Editing a nanobody against a sulfur carrier protein

The target is the bacterial molybdopterin synthase sulfur carrier subunit.

Target sequence: MKIKVKLYTTLEKYAKGKVLENNTIILHKDTTLQGLSHYLNIPNDNGIVFLVNDSLKDKEFGLHEGDEVKIFSFIAGG

Starting nanobody, numbered sequentially along the chain: QVQLQESGGGLVQAGGSLRLSCAASGSISSDALMGWYRQAPGKQREFVAISQGRRTNYAGSVKGRFTISRDNAKNTVYLQMNSLEPEDTAVYYCNVNLEGRPYWGQGTQVTVSA

A model of the two together, with the target as the first chain:
């Protein structure tokens, strides 16, 4: 399964060595956003937001061929 | 059934400032994900700024120059754009994400002259 992944600002470092050219990642079928996050070694914290095809999704969302995933880290201010 | 109405675009000289507004119709949670994207001629639409509650995130190219803010009482998100450069010339689109569904405005043109 091929998907596109864009990581923003503080998360950009997690793409290194894991994302192919043109921001593509090859994943198993039935991979969820939680599975993608684990593959990328992104810390499991409360500030992570996922957009799939510009729609907000939770970690249990199952990815499909050709999905475009955008991942943001929001730092909680308090 | 959210409708977005953008305003505040225009022509400005390099180094100038503009403030974009996007008013959303309907009931929108204070935790709604709202943001701004832009598309220059011949380029793909790119992320500019995003807000959820009091949290924000910016594209690297605009960080320190642009500020996203929101007025929840008016269901309105703003983009204050300072130190504008010709490279900021684009159609700017408002986005609201509700219950996992994106809504887009029609866009407002920003033109920055040298």
């Amino acid at each position: 399964m091929k998907i596109k992944v864009k990581l923003y600002t503080t998360l950009e470092k997690y793409a290194k060595g894991k994302v192919l050219e043109n921001n593509t990642i090859i994943l198993h079928k039935d991979t969820t956003l939680q599975g993608l996050s684990h593959y990328l070694n992104i810390p499991n914290d409360n500030g992570i937001v996922f957009l799939v095809n510009d729609s907000l999704k939770d970690k249990e969302f199952g990815l499909h061929e050709g999905d475009e995933v955008k991942i943001f880290s929001f730092i909680a201010g308090g | 059934q959210v409708q977005l109405q953008e305003s505040g675009g225009g022509l400005v000289q390099a180094g100038g400032s503009l403030r974009l507004s996007c008013a959303a119709s309907g009931s929108i949670s204070s935790d709604a994900l709202m943001g701004w994207y832009r598309q220059a001629p011949g380029k793909q639409r790119e992320f500019v700024a995003i807000s959820q509650g009091r949290r924000t995130n910016y594209a690297g190219s605009v960080k320190g120059r642009f500020t996203i803010s929101r007025d929840n009482a008016k269901n309105t998100v703003y983009l204050q754009m300072n130190s504008l450069e010709p490279e900021d010339t684009a159609v700017y689109y408002c986005n609201v994400n509700l219950e996992g569904r994106p809504y887009w405005g029609q866009g407002t043109q920003v033109t920055v002259s040298a």

All structures and binding changes here are computational predictions, not measurements.

Round 1 makes Asn57Ala in the binder's CDR2 loop. The starting design has no reliable placement, so Asn57's contacts are unknown. Does the variant bind more tightly?

Prediction: Yes, more tightly, and it becomes the running best. Ala57 rests against target Phe74, whose ring probably suits a small methyl group better than a polar amide.

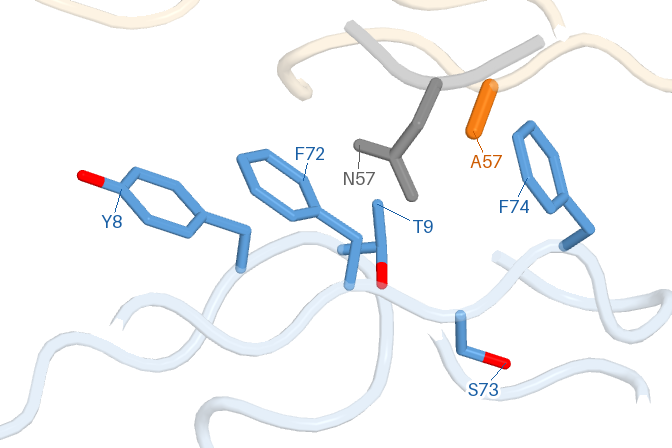
Asn57Ala, old side chain gray and new orange, with target Tyr8, Thr9, Phe72, Ser73 and Phe74 in blue. Each close-up shows one of several predicted models, with close polar atoms joined by dashes; the discussion ignores those that don't recur across predictions.

Round 2 adds Ile50Tyr in CDR2, with Leu98Gly and Glu99Tyr in CDR3. Ile50 touches target Phe72 and Phe74; the others have no steady partner. Does binding go up, go down or stay flat?

Prediction: Far up, and all three edits carry forward. The binder repositions, with Tyr50 still against both phenylalanines. Backbone hydrogen bonds now join Gly98 to target Asp54 and Leu56, and Tyr99 to target Asp54. Binder Arg54 and Thr56 bond likewise to target Gly77 and Ile75, respectively, while binder Asn97 leaves target Leu56. Glycine may let the backbones approach, but no edit is isolated.

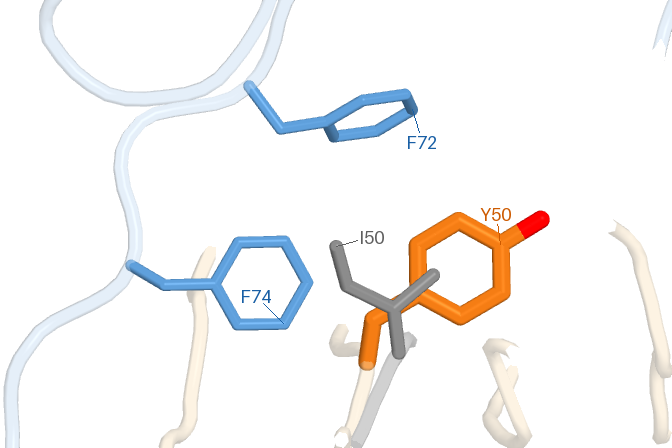
Ile50Tyr with target Phe72 and Phe74.

Round 3 tries Arg54Gly in CDR2, where the backbone bonds to target Gly77. Any binding penalty?

Prediction: Yes, a large one. The binder shifts and Gly54 holds no steady contact. Glycine's flexibility may unsettle this version of the loop.

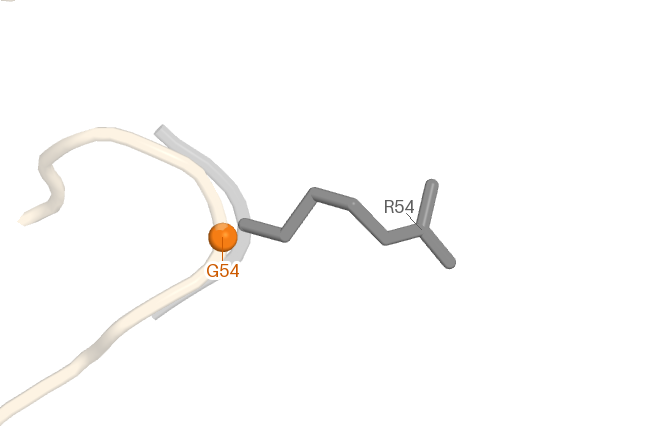
Arg54Gly, the old binder overlaid on the new pose, with no target residue near enough to draw.

Round 4 combines Gln52Arg, Arg54Gly and Pro102Asn. The old residues meet target Phe74, Gly77 and Asp54, respectively. Is this a gain-of-binding variant?

Prediction: No, it loses binding. Arg52 keeps target Phe74, but Gly54 and Asn102 only graze the target, and binder Gly98 loses its bond to target Leu56. Both loops may loosen.

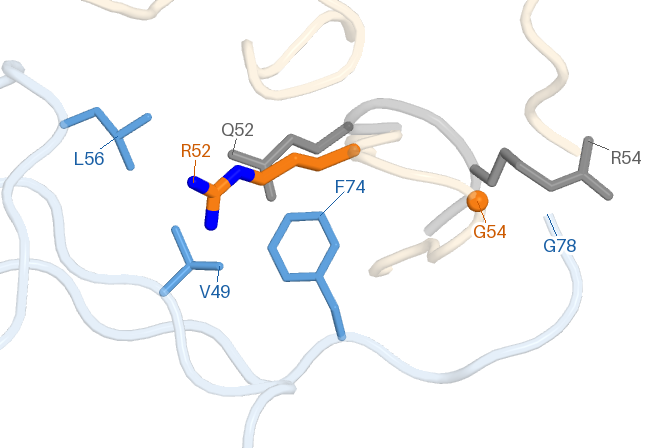
Arg54Gly and Gln52Arg with target Val49, Leu56, Phe74 and Gly78.

Round 5 makes Tyr50Lys, Ser51Arg and Arg101Leu. Tyr50 lies against target Phe72 and Phe74, Ser51 brushes target Phe74, and Arg101 skims target Asp54. Are the edits deleterious?

Prediction: Yes, severely, and no reliable placement emerges. Two positive charges beside aromatic, water-avoiding surface could be responsible.

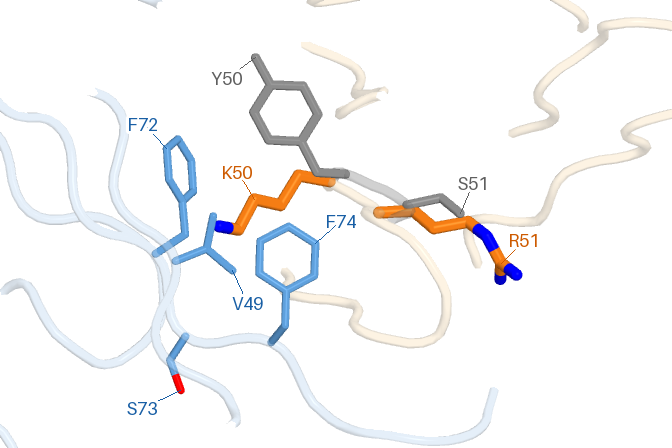
Tyr50Lys and Ser51Arg overlaid on the earlier pose, with target Phe72 and Phe74.

Round 6 tries Tyr50Asn, Tyr58Phe and Gly98Glu. Tyr50 covers the target's phenylalanine pair, Tyr58 grazes target Thr9, and Gly98 bonds to target Asp54 and Leu56. Should we expect a boost?

Prediction: No, expect a steep decline, with the binder's position uncertain. Lost aromatic packing or crowding at position 98 would each be plausible.

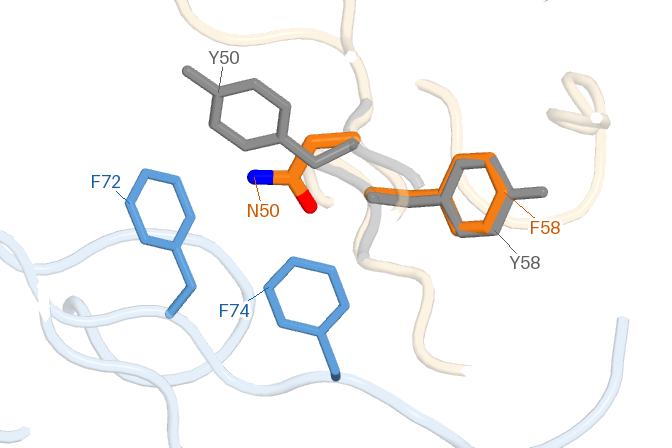
Tyr50Asn and Tyr58Phe overlaid on the earlier pose, with target Phe72 and Phe74.

Round 7 makes Leu33Pro, Ser51Trp and Pro102Lys. Leu33, in CDR1, nestles among target Val49, Leu51, Leu56 and Phe74; Ser51 brushes that Phe74, and Pro102 meets target Asp54. Is binding tighter than in the running best?

Prediction: No, far weaker, with no dependable complex. Proline may sacrifice leucine's hydrophobic reach, and tryptophan may be too bulky.

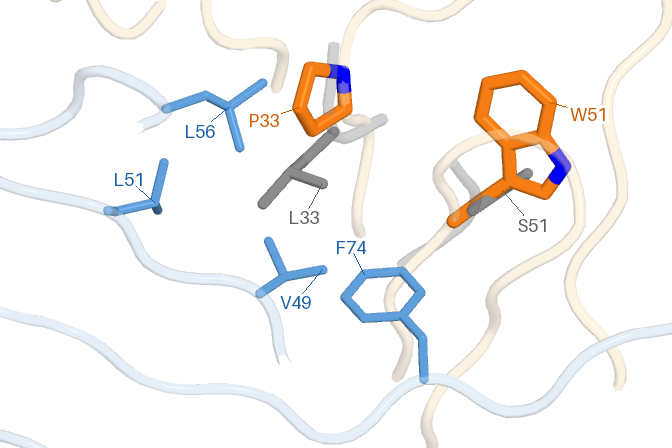
Leu33Pro and Ser51Trp overlaid on the earlier pose, with target Val49, Leu51, Leu56 and Phe74.

Round 8 combines Tyr50Ile, Thr56Val and Tyr58Asp. Tyr50 contacts the phenylalanine pair, Thr56 bonds to target Ile75, and Tyr58 skims target Thr9. Up, down or flat?

Prediction: Down. Ile50 keeps both phenylalanines, but the backbone bonds to target Ile75 and Gly77 disappear. Perhaps the larger tyrosine helps hold CDR2 in line.

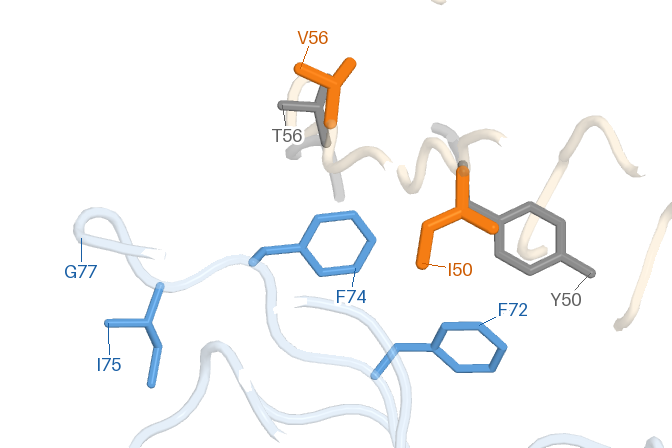
Tyr50Ile and Thr56Val with target Phe72, Phe74, Ile75 and Gly77.

Round 9 tries Ala57Asn, replacing the methyl against target Phe74. Is there a penalty?

Prediction: Yes, a heavy one, and the binder cannot be placed reliably. This mirrors round 1 and suggests a snug, nonpolar spot.

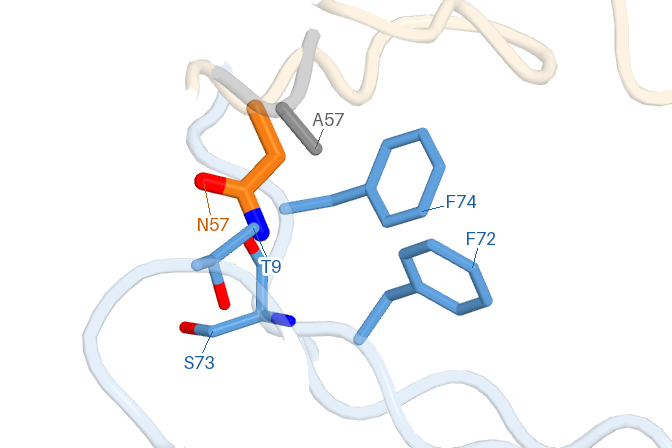
Ala57Asn overlaid on the earlier pose, with target Thr9, Phe72, Ser73 and Phe74.

Round 10 joins Tyr50Ile, Thr56Val and Pro102Asn. The old residues engage the target's phenylalanine pair, Ile75 and Asp54, respectively. Does this variant gain binding?

Prediction: No, it loses a great deal. Asn102 bonds to the backbone of target Asp54, yet CDR2 again loses its bonds to target Ile75 and Gly77. New CDR3 contacts apparently cannot compensate.

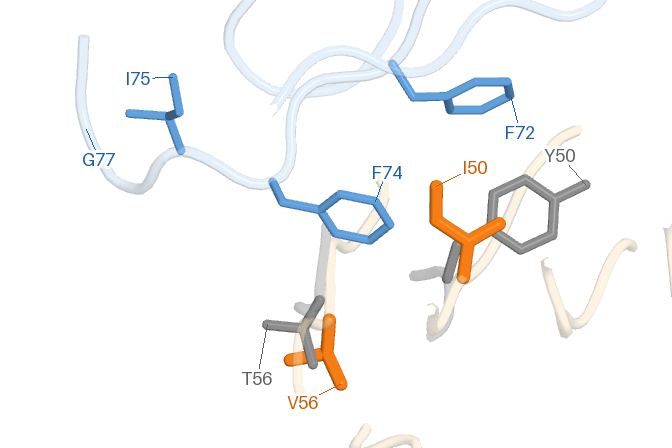
Tyr50Ile and Thr56Val beside target Phe72, Phe74, Ile75 and Gly77.

Round 11 makes Tyr58Ser, Gly98His and Gly100Asn. Tyr58 grazes target Thr9, while the glycines' backbones bond along target Asp54, Ser55 and Leu56. Is this deleterious?

Prediction: Yes, strongly, leaving no trustworthy arrangement. Glycine permits close approach and unusual backbone angles, which this stretch may need.

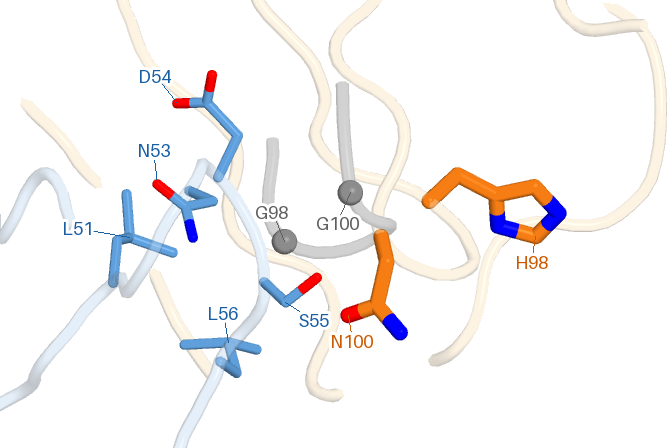
Gly100Asn and Gly98His overlaid on the earlier pose, with target Asp54, Ser55 and Leu56.

Round 12 tests Gln52Arg alone, at a CDR2 residue touching target Phe74. Should we expect it to boost binding?

Prediction: No, expect essentially no change, so the round 2 design remains the running best. Arg52 also reaches target Leu56, but binder Arg55 loses its bond to target Asn46, perhaps an even trade.

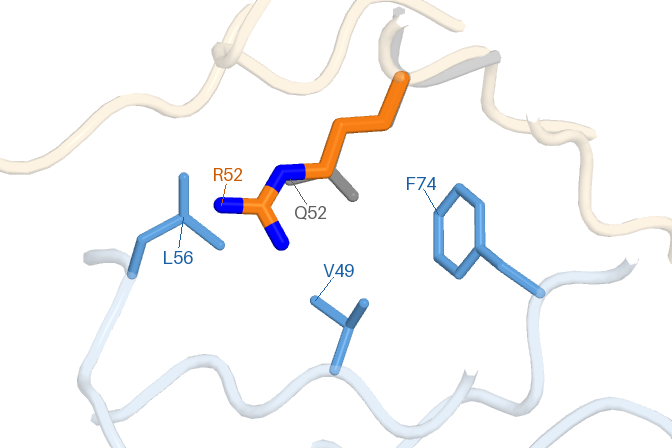
Gln52Arg with target Val49, Leu56 and Phe74.

Round 13 combines Gln52Arg, Thr56Val and Tyr58Leu. Gln52 touches target Phe74, Thr56 bonds to target Ile75, and Tyr58 brushes target Thr9. Does the variant bind more tightly?

Prediction: Yes, and it becomes the running best. Arg52 spans target Leu56 and Phe74, Val56 keeps the backbone bond and leans on target Gly77, and Leu58 stays peripheral. Binder Arg55 moves its hydrogen bond from target Asn46 to the Phe74 backbone. Since Gln52Arg alone is neutral, the gain probably needs at least one other edit. Valine fits here alongside Tyr50, casting suspicion on Tyr50Ile in rounds 8 and 10.

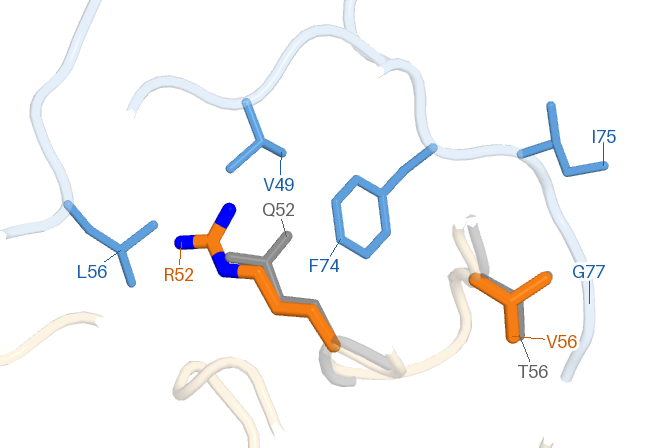
Thr56Val and Gln52Arg with target Leu56, Phe74, Ile75 and Gly77.

Round 14 makes Asp31Asn, Leu33Glu and Ser51Leu. Leu33 contacts target Leu51, Leu56 and Phe74, a patch that Asp31 and Ser51 only skim. Is the effect up, down or flat?

Prediction: Sharply down, with no credible placement. Burying a carboxylate in that hydrophobic patch is a likely cost.

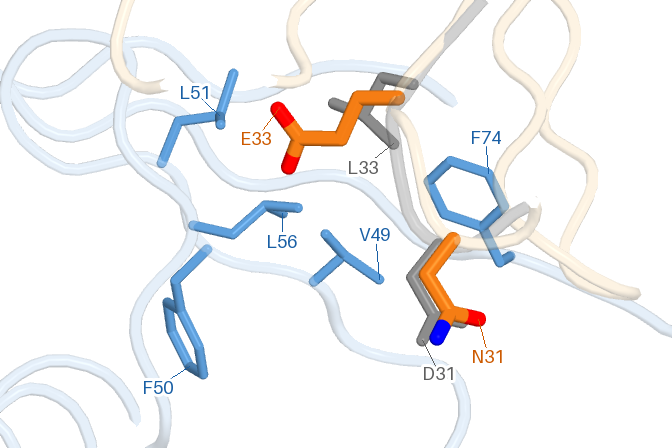
Leu33Glu and Asp31Asn overlaid on the earlier pose, with target Leu51, Leu56 and Phe74.

Round 15 tries Leu33Trp, Arg55Ile and Gly98His. Leu33 occupies that same patch, Arg55 engages target Phe74 and Ile75, and Gly98 bonds to target Asp54 and Leu56. Any penalty?

Prediction: Yes, a large one, and the complex is uncertain. Added bulk or the loss of arginine's hydrogen bond could explain it.

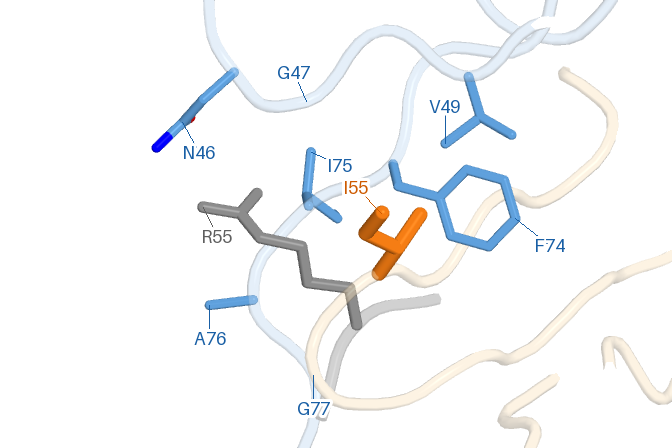
Arg55Ile overlaid on the earlier pose, with target Asn46, Phe74 and Ile75.

Round 16 applies Arg54Gly to the running best, where Arg54's backbone bonds to target Gly77 and Gly78. Is this a gain-of-binding variant?

Prediction: No, it is about neutral and is not kept. Gly54 retains the bond to target Gly77, unlike in round 3. The round 13 edits may steady the loop enough to tolerate glycine.

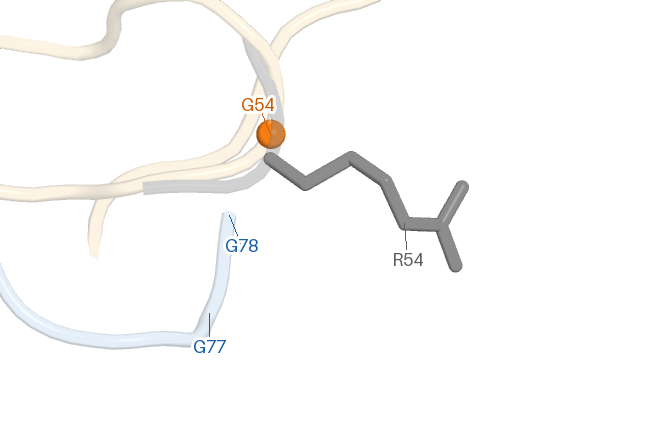
Arg54Gly with target Gly77 and Gly78.

Round 17 makes Arg52Gln, Val56Thr and Gly98Leu. Arg52 touches target Leu56 and Phe74, Val56 meets target Ile75 and Gly77, and Gly98 bonds to target Asp54 and Leu56. Are these edits deleterious?

Prediction: Yes, severely, with no reliable placement. Gln52 and Thr56 both belong to an earlier running best, so Gly98Leu is the likeliest cause, perhaps obstructing backbone pairing.

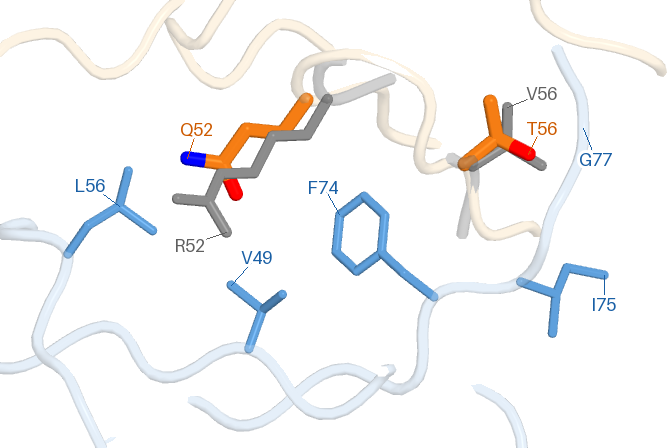
Arg52Gln and Val56Thr overlaid on the earlier pose, with target Leu56, Phe74, Ile75 and Gly77.

The overall best is the round 13 design, carrying Ile50Tyr, Gln52Arg, Thr56Val, Asn57Ala, Tyr58Leu, Leu98Gly and Glu99Tyr. It is predicted to bind far better than the start, with moderate confidence in its interface.

Final sequence: QVQLQESGGGLVQAGGSLRLSCAASGSISSDALMGWYRQAPGKQREFVAYSRGRRVALAGSVKGRFTISRDNAKNTVYLQMNSLEPEDTAVYYCNVNGYGRPYWGQGTQVTVSA

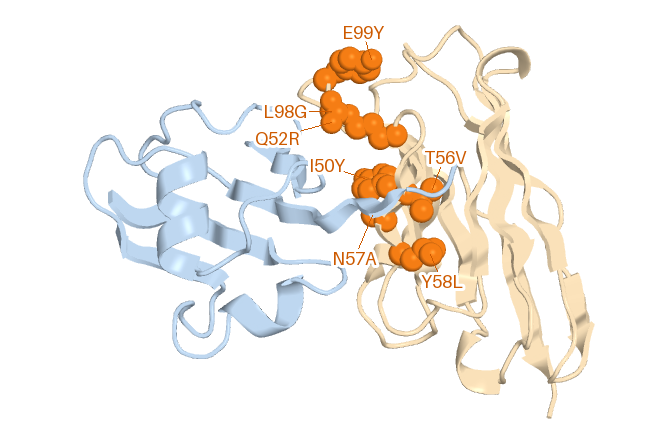
The final complex, target pale blue and binder pale orange, with side chains that differ from the start as orange spheres.

What does this target want from a binder? The predictions favor nonpolar cover for target Phe74 and its neighbors Phe72, Leu51 and Leu56. On the binder, that means an aliphatic Leu33, an aromatic Tyr50 and a small Ala57, supported by Arg52 and framework Phe47. Of these, only Ala57 has its benefit isolated by single edits.

They also favor backbone pairing in two places: binder positions 54 and 56 along the target's Ile75 to Gly78, with Arg55 packed alongside, and binder positions 98 to 100 along the target's Asp54 to Leu56. That second stretch fares best with Gly98, Gly100 and Pro102.

They disfavor asparagine at binder position 57, charge at 33 or 50, proline or tryptophan at 33, and every side chain tried at 98, though most of these warnings come from combined edits. Glycine at 54 is tolerated in one design and costly in another, so an edit has to be judged together with its neighbors.